The target is the acyl carrier protein of a candidate division NC10 bacterium.

Target sequence: MQAMKEQYSPMADGGTSYETILKDIFARLEPHAKSGRELSESTDLNRDLNLDSLAVMELMFELEDRFNISVPMNLLPEVSTIGDLAKLVQRIEARRR

Starting nanobody, numbered sequentially along the chain: QVQLQESGGGLVQPGGSLRLSCAASGSTLSNYFVGWYRQVPGKERELVATILTDGTTRFADSARGRFTISRGNAKNTVYLQMNNLKPEDTAVYYCWSLDSSIFKNQTWGQGTQVTVSS

Here is the predicted structure of the unmutated complex.
């Protein structure tokens, strides 16, 4: 509730909030977190969690099923961090309408 | 760097079938995720089908049950079999690939026209 939370939070136009998507991703990635290290939106999927491309694709399929979306694979090079992934999922869900 | 060339497009009547081919050179496609996209003028490219390096496939709702995607590894080619074609399937179809080892190197083919008209 502090001023540092005044960054634009893209409230979807009737879709799922960035924070809700982010929390869902955190829950799915918790088993990959290193002991004593907390996941954040800046956590890198490959560098910090050691996910290879197949693991990232399986995560994408889980998110597609969870949020009832189809993610264009050509957008995946945009994704490096958990935050990048959450933004992509939110963007695609908003367009589905 | 892999290079992709599509073939197999053309004019077909509603209810007909076409098989698109995406032939690769410069690298072995078996190490790449491969997708077929289509584009109608004035709209964004739409993902139609995907095949991953482990053989997993996924389809857009509009294609599910009518299209199949497969690899011909001996020919370094990925195929899109399109059955029961409809006028709504009319588009330019593009092959797309992503290097599974790097996740950053993507390549597009130049596209092949599919026209479904009576």
């Amino acid at each position: 509730m502090q001023a540092m939370k005044e960054q634009y939070s893209p409230m979807a136009d009737g879709g799922t909030s960035y924070e809700t998507i982010l929390k869902d991703i955190f829950a799915r990635l918790e088993p990959h977190a290193k002991s004593g290290r907390e996941l954040s939106e800046s956590t890198d999927l490959n560098r910090d969690l050691n996910l290879d491309s197949l693991a990232v694709m399986e995560l994408m399929f889980e998110l597609e099923d969870r949020f009832n979306i189809s993610v264009p694979m050509n957008l995946l090079p945009e994704v490096s961090t958990i935050g990048d992934l959450a933004k992509l999922v939110q963007r695609i869900e908003a367009r589905r309408r | 760097q892999v290079q992709l060339q599509e073939s197999g497009g053309g004019l077909v009547q509603p209810g007909g079938s076409l098989r698109l081919s995406c032939a690769a050179s410069g690298s072995t496609l078996s190490n790449y995720f491969v997708g077929w996209y289509r584009q109608v003028p004035g709209k964004e490219r739409e993902l139609v089908a995907t095949i991953l390096t482990d053989g997993t496939t996924r389809f857009a709702d509009s294609a599910r049950g009518r299209f199949t995607i497969s690899r011909g590894n001996a020919k370094n080619t990925v195929y899109l079999q399109m059955n029961n074609l409809k006028p709504e399937d009319t588009a330019v179809y593009y092959c797309w690939s992503l290097d599974s080892s790097i996740f950053k190197n993507q390549t597009w083919g130049q596209g092949t026209q599919v026209t479904v008209s009576s």

All structures and outcomes described here are predictions from a structural model, plausible but unverified by measurement.

## Mutant 1: position 102

Carrying threonine in place of Ile102, the binder forms a complex that is predicted to be more stable than that of the starting sequence. Neither side chain at this CDR3 position makes a lasting contact with the target. Nearby, the binder's Lys104 now rests against the target's Pro77, so the benefit may come indirectly, through the way the loop sits. This mutant becomes the parent sequence.

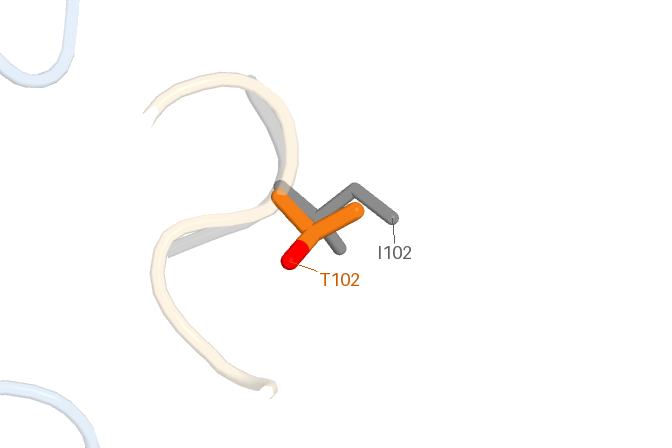
Threonine in place of Ile102, with no target residue near enough to draw; in the close-ups, old side chains are gray, new ones orange and target residues blue. These views use one predicted model apiece and draw its polar contacts as dashes; the text counts only contacts that most of the models share.

## Mutant 2: position 103

As a result of leucine in place of Phe103, predicted affinity increases. The phenylalanine in CDR3 lies against the target's Ser53, Val56, Met57 and Leu76, while leucine keeps only Ser53 and Val56. However, the binder's Leu98 now meets the target's Leu76, and the binder's Asp54 no longer sits close to the like-charged Glu58 of the target. A smaller side chain may let its neighbors settle more comfortably. The substitution joins the parent sequence.

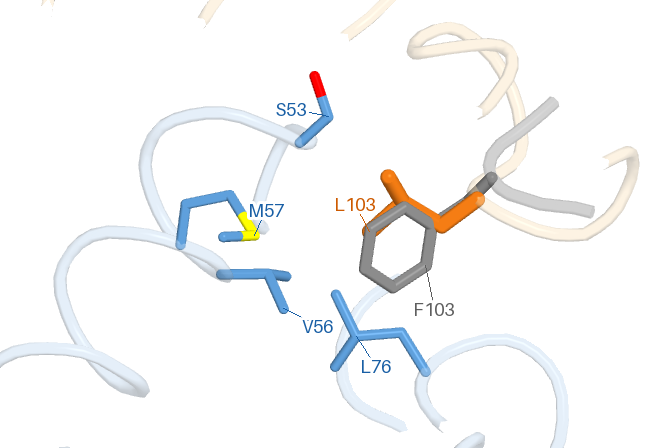
Leucine in place of Phe103, with the target's Ser53, Val56, Met57 and Leu76.

## Mutant 3: position 106

If histidine is introduced in place of Gln106, binding is expected to weaken greatly. This CDR3 glutamine lies against the target's Asn74 and hydrogen bonds to its backbone, whereas histidine only grazes the target's Pro77. Both side chains can form hydrogen bonds, but a rigid ring probably cannot reach where the flexible amide does. The parent sequence keeps glutamine.

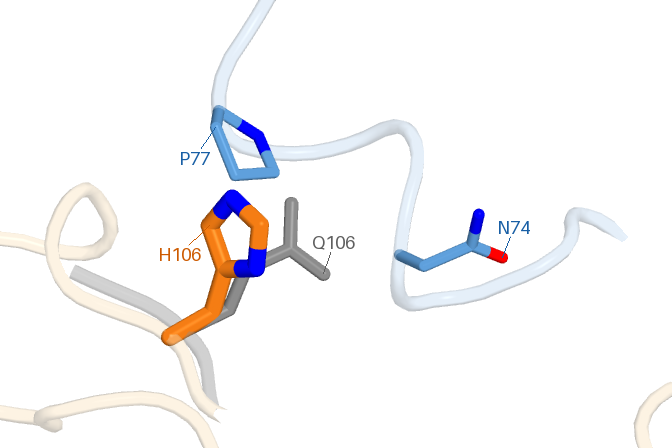
Histidine in place of Gln106, with the target's Asn74 and Pro77.

## Mutant 4: position 100

Alanine in place of Ser100 leaves the modelled hold on the target about as it was. This CDR3 residue hydrogen bonds to the target's Ser53 through its own backbone, which alanine does equally well. The serine hydroxyl therefore seems dispensable. With nothing gained, the parent sequence keeps serine.

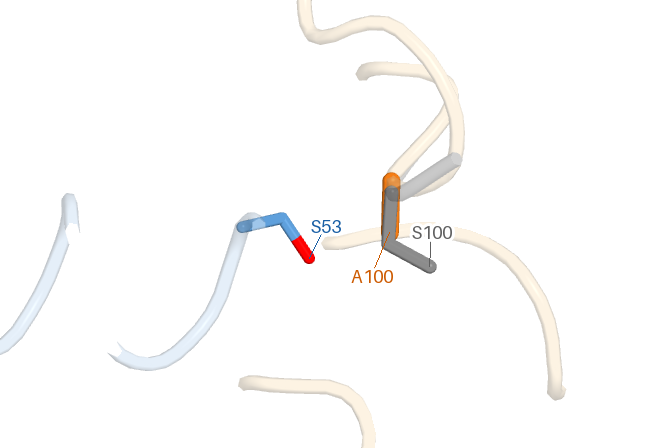
Alanine in place of Ser100, with the target's Ser53.

## Mutant 5: position 103

Checked computationally, isoleucine in place of Leu103 looks like a large downgrade. Isoleucine still touches the target's Ser53 but loses Val56, and the binder's framework residue Leu47 parts from the target's Met73. Leucine and isoleucine are isomers, so shape is the likely issue: branching next to the backbone moves the bulk inward and restricts the loop. Leucine stays.

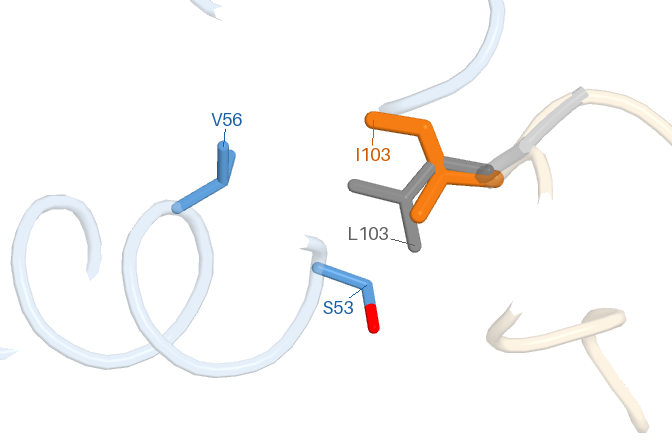
Isoleucine in place of Leu103, with the target's Ser53 and Val56.

## Mutant 6: position 104

With isoleucine in place of Lys104, the target is predicted to be bound far worse than by the parent sequence. This CDR3 lysine lies along the target's Pro77 and hydrogen bonds to Ser80 and to the backbone of Pro77 and Val79. Isoleucine merely brushes Pro77. Exposed backbone oxygens make good partners for an amino group on a long chain, and a short hydrocarbon has nothing to offer them. Lysine is retained.

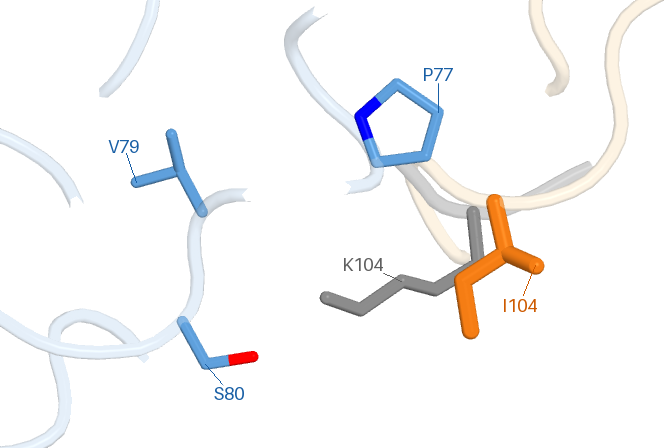
Isoleucine in place of Lys104, with the target's Pro77, Val79 and Ser80.

## Mutant 7: positions 52 and 104

Carrying phenylalanine in place of Leu52 and glutamine in place of Lys104, the binder gives a modelled complex far less stable than the parent sequence does. In CDR2, the new ring keeps the target's Met57 and Phe61 but trades Leu54 for Met73. Glutamine preserves the contact and backbone hydrogen bond with the target's Pro77, yet loses the bonds to Val79 and Ser80. Either substitution could be responsible, and neither is kept.

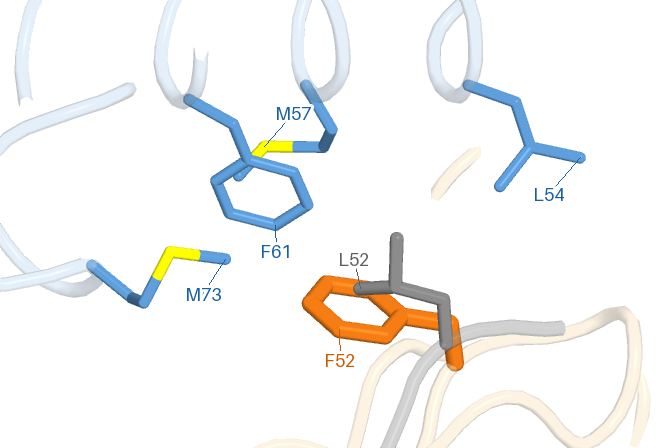
Phenylalanine in place of Leu52, with the target's Leu54, Met57, Phe61 and Met73.

## Mutant 8: positions 100 and 106

As a result of lysine in place of Ser100 and glutamate in place of Gln106, computed affinity falls sharply. Lysine preserves the backbone hydrogen bond to the target's Ser53, but glutamate hardly reaches the target's Asn74, and the binder's Leu47 leaves the target's Met73. Unlike glutamine, charged glutamate cannot donate a side-chain hydrogen bond to a backbone oxygen. That may explain the loss, though a cost from the lysine cannot be excluded. The parent sequence is unchanged.

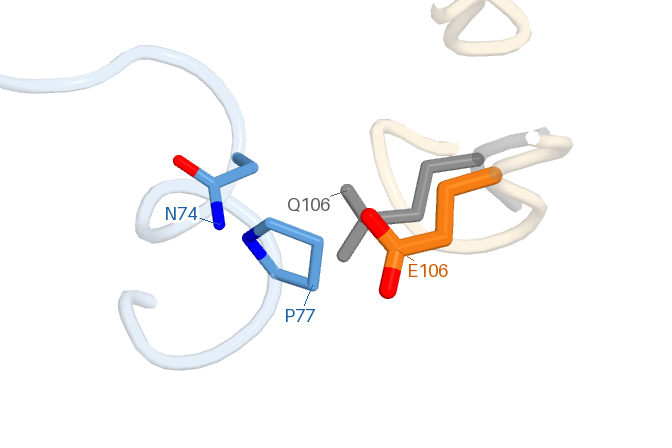
Glutamate in place of Gln106, with the target's Asn74 and Pro77.

## Mutant 9: position 98

If methionine is introduced in place of Leu98, binding is predicted to weaken. The contact at this CDR3 position moves from the target's Leu76 to Pro77, and the binder's Lys104 loses its hydrogen bonds to the target's Val79 and Ser80. The longer, unbranched chain may be intruding where the lysine works. Leucine is retained.

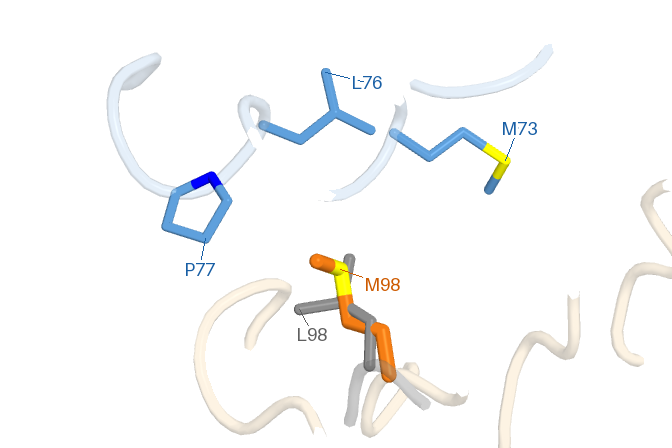
Methionine in place of Leu98, with the target's Met73, Leu76 and Pro77.

## Mutant 10: position 98

Tryptophan in place of Leu98 leaves the predicted hold on the target far looser. Leucine sits against the target's Leu76, but the mutant cannot be placed reliably, so its contacts are unknown. The large ring may simply not fit, though this remains a guess. The substitution is dropped.

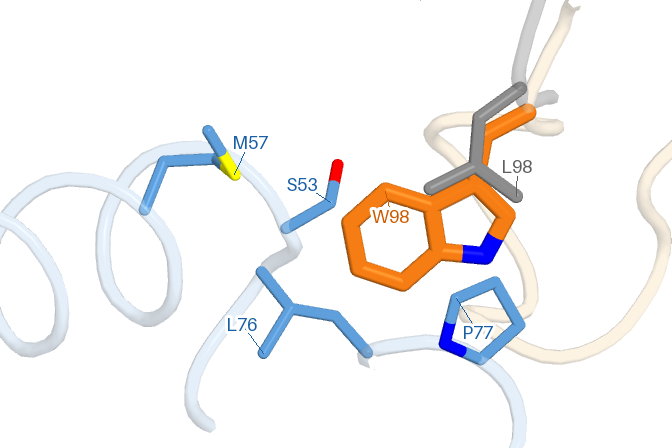
Tryptophan in place of Leu98, with the target's Ser53, Met57, Leu76 and Pro77.

## Mutant 11: position 96

In the model, threonine in place of Trp96 looks like a major downgrade. Tryptophan, at the base of CDR3, covers the target's Met73 and Asn74, while threonine makes no lasting contact. The binder's framework Tyr37 also loses its hydrogen bonds to Asn74, and its Leu47 loses Met73. New contacts, from the binder's Tyr37 to the target's Pro72 and from its Leu98 to Met73, do not compensate. A large ring here probably supports the surrounding interactions, and the parent sequence keeps tryptophan.

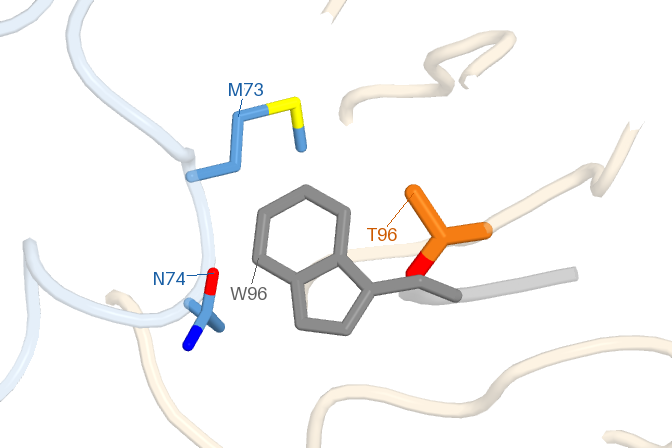
Threonine in place of Trp96, with the target's Met73 and Asn74.

## Mutant 12: position 104

With aspartate in place of Lys104, the target is expected to be bound much more weakly than by the parent sequence. Aspartate scarcely meets the target's Pro77, the lysine's hydrogen bonds vanish, and the binder's Leu47 loses the target's Met73. Polarity alone seems insufficient, since a short, negative side chain is poorly matched to backbone oxygens. The substitution is not kept.

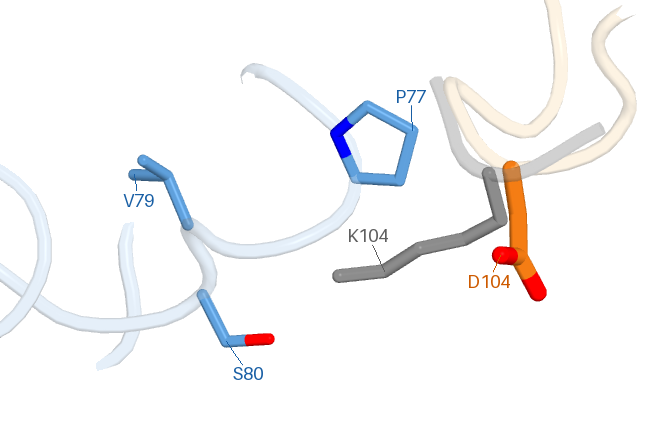
Aspartate in place of Lys104, with the target's Pro77, Val79 and Ser80.

## Mutant 13: positions 33 and 58

Carrying tryptophan in place of Phe33 and isoleucine in place of Arg58, the binder forms a complex that appears far less stable in the model. In CDR1, tryptophan keeps the target's Ser53 and Met57, gains Met73 and Leu76, and loses Leu54. In CDR2, isoleucine touches the target's Phe61 and Met73 but forfeits arginine's salt bridges to Glu64 and Asp65. The binder's Leu52 also parts from the target's Leu54 and Met57, and its Leu47 from Met73. Lost charge pairing and crowding are both plausible causes. Neither substitution is kept.

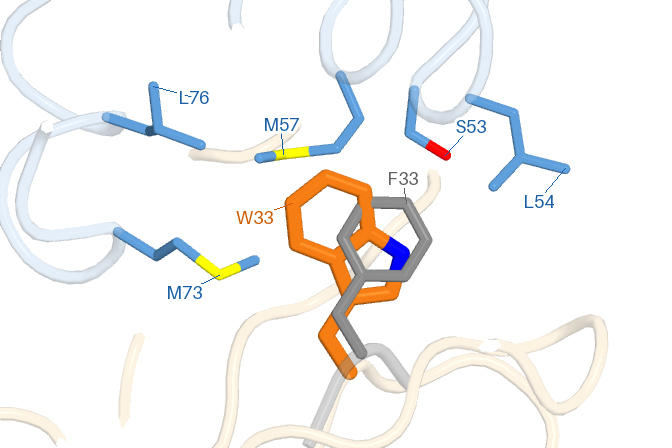
Tryptophan in place of Phe33, with the target's Ser53, Leu54, Met57, Met73 and Leu76.

## Mutant 14: positions 100 and 104

As a result of alanine in place of Ser100 and glycine in place of Lys104, predicted affinity drops steeply. Alanine keeps the backbone hydrogen bond to the target's Ser53, while glycine retains only a faint contact with the target's Pro77. Because the alanine alone makes little difference in mutant 4, removal of the lysine is the likely cause. The parent sequence stands.

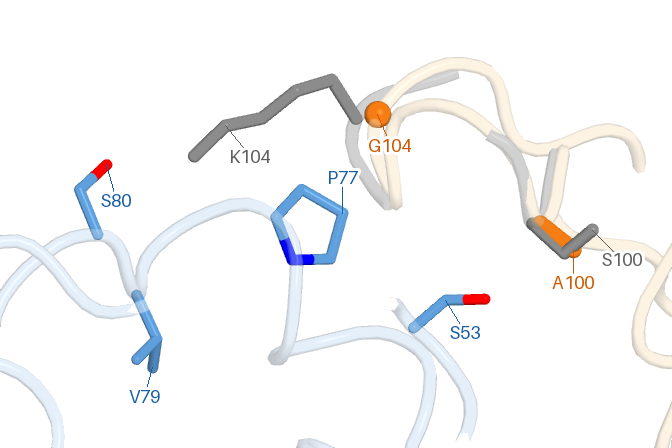
Glycine in place of Lys104 and alanine in place of Ser100, with the target's Ser53, Pro77, Val79 and Ser80.

## Mutant 15: position 104

If alanine is introduced in place of Lys104, binding is expected to weaken greatly. A methyl group just skims the target's Pro77 and cannot replace the hydrogen bonds to Pro77, Val79 and Ser80. Since alanine adds neither bulk nor an opposing charge, the result suggests that lysine makes a real contribution of its own. It stays in the parent sequence.

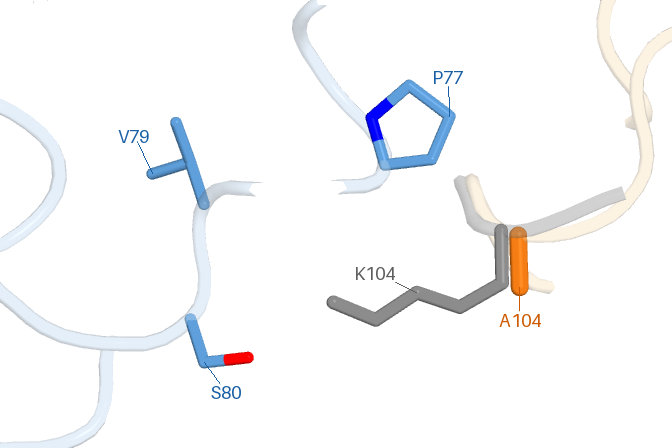
Alanine in place of Lys104, with the target's Pro77, Val79 and Ser80.

## Mutant 16: position 104

Glycine in place of Lys104 leaves the computed hold on the target much looser. The position no longer engages the target, and the binder's Leu98 and Leu103 lose the target's Leu76 and Val56, respectively. The binder's Asp54 also comes near the like-charged Glu58 of the target again. Without the lysine anchor, and with glycine's flexibility, CDR3 may lose its seating. This substitution is thus enough to account for mutant 14, and it is discarded.

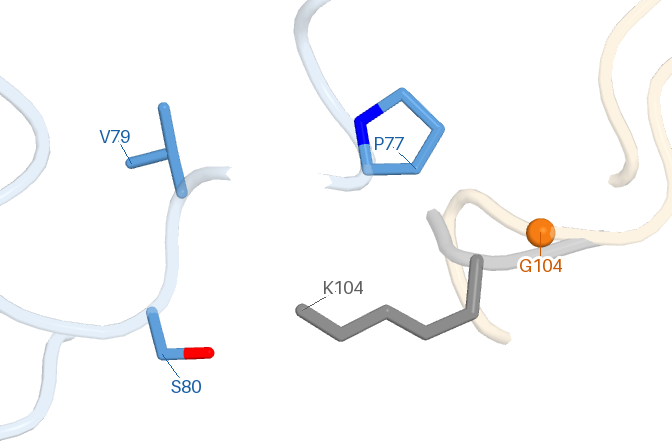
Glycine in place of Lys104, with the target's Pro77, Val79 and Ser80.

## Mutant 17: positions 98 and 106

Assessed by computation, valine in place of Leu98 with tyrosine in place of Gln106 looks like a large downgrade. The shorter valine no longer reaches the target's Leu76. Tyrosine lies against the target's Asn74 but lacks glutamine's hydrogen bond to its backbone. The binder's Tyr37 loses a hydrogen bond to Asn74 and takes up contact with the target's Met73, which the binder's Leu47 leaves. The two effects cannot be separated, and neither substitution is kept.

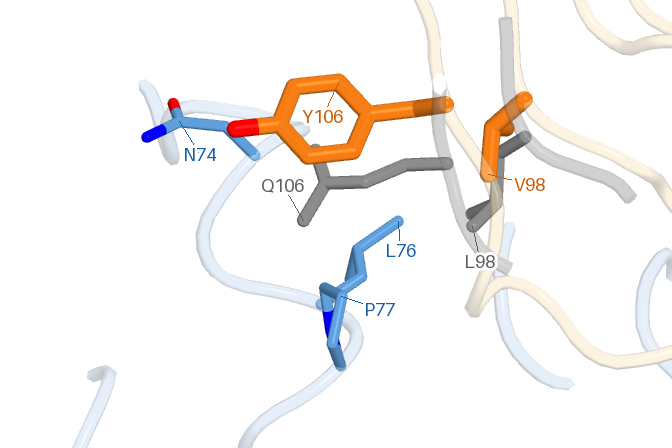
Tyrosine in place of Gln106 and valine in place of Leu98, with the target's Asn74, Leu76 and Pro77.

## Mutant 18: positions 96 and 101

With tyrosine in place of Trp96 and alanine in place of Ser101, the target is predicted to be bound better than by the parent sequence. Tyrosine preserves the aromatic contact with the target's Met73 and Asn74, while CDR3 position 101 has no lasting target contact before or after. The binder's Leu47 loses Met73 and its Gln106 loses Asn74, so those interactions are not always required. The contacts do not clearly explain the gain, and neither substitution can take sole credit. Both enter the parent sequence.

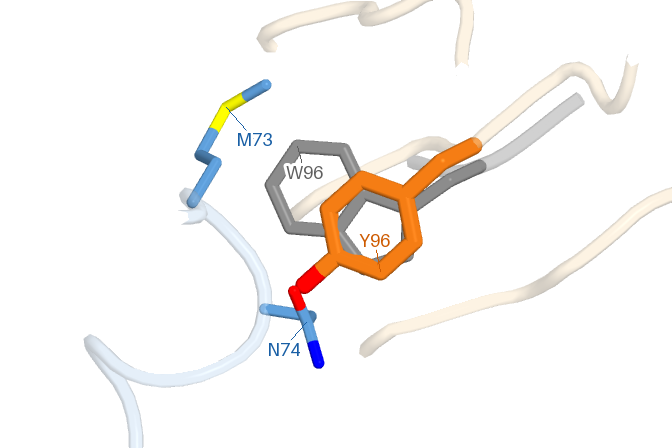
Tyrosine in place of Trp96, with the target's Met73 and Asn74.

## Mutant 19: positions 96 and 98

Carrying aspartate in place of Tyr96 and tyrosine in place of Leu98, the binder gives a predicted complex far less stable than the parent sequence does. Aspartate only grazes the target's Met73 and Asn74. Leu98 in this parent touches the target's Met73, Leu76 and Pro77, and tyrosine loses Pro77. The binder's Tyr37 also gives up close contact and a hydrogen bond with Asn74, and its Leu103 loses the target's Val56. Removing the ring at 96 echoes mutant 11, but either substitution may contribute. Both are dropped.

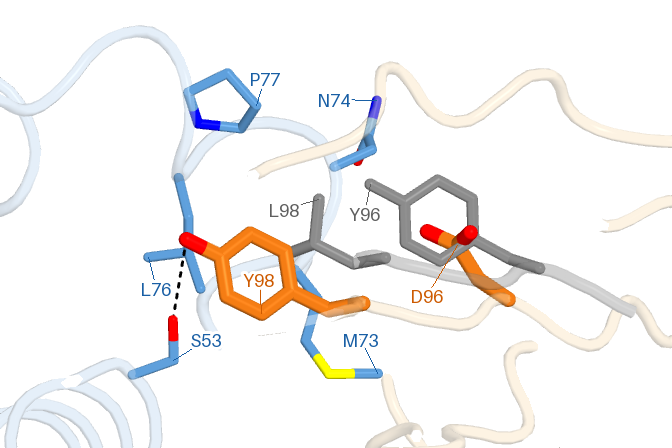
Tyrosine in place of Leu98 and aspartate in place of Tyr96, with the target's Ser53, Met73, Asn74, Leu76 and Pro77.

## What the target asks of a binder

The best design is mutant 18, which differs from the start by Tyr96, Ala101, Thr102 and Leu103. It is predicted to bind far better than the starting nanobody, and its interface is modelled with confidence.

Final sequence: QVQLQESGGGLVQPGGSLRLSCAASGSTLSNYFVGWYRQVPGKERELVATILTDGTTRFADSARGRFTISRGNAKNTVYLQMNNLKPEDTAVYYCYSLDSATLKNQTWGQGTQVTVSS

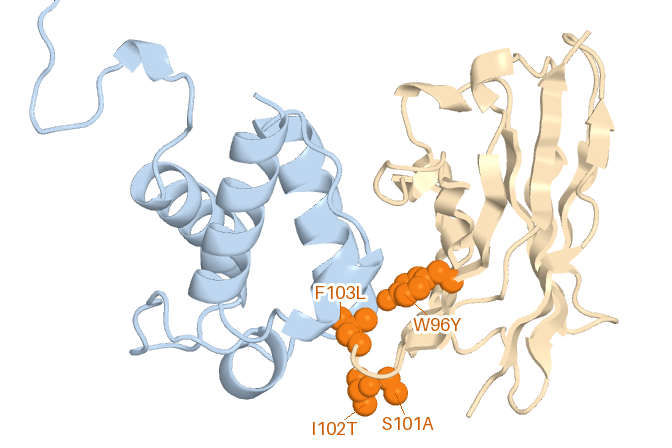
The whole final complex, with the target pale blue, the binder pale orange and the side chains that differ from the start as orange spheres.

The predictions favor a binder that covers the target's hydrophobic helical surface with closely fitted side chains. Binder position 96 suits an aromatic ring against the target's Met73 and Asn74, beside the hydrogen bonds from framework Tyr37. Leucine is preferred at binder position 98, against the target's Met73, Leu76 and Pro77, and at 103, against Ser53 and Val56. The binder's Phe33 and Leu52 cover the target's Leu54 and Met57, although they are varied only in paired substitutions.

Among polar residues, the clearest preference is for the binder's Lys104, a long, positive hydrogen-bond donor at the target's Pro77 loop. Glutamine is the best supported choice at binder position 106, even though its contact is absent from the final model. The binder's Arg58 pairs with the target's Glu64 and Asp65, and its Glu44 with the target's Arg95, but neither is tested alone. Binder position 100 works through its backbone and accepts serine or alanine.

The changes to avoid, by these predictions, are replacing Lys104, putting a small polar residue at 96, and altering the size or branching of the leucines at 98 and 103. More bulk or more contact is no guarantee of improvement, and loop positions that do not touch the target, such as 102, are still worth exploring.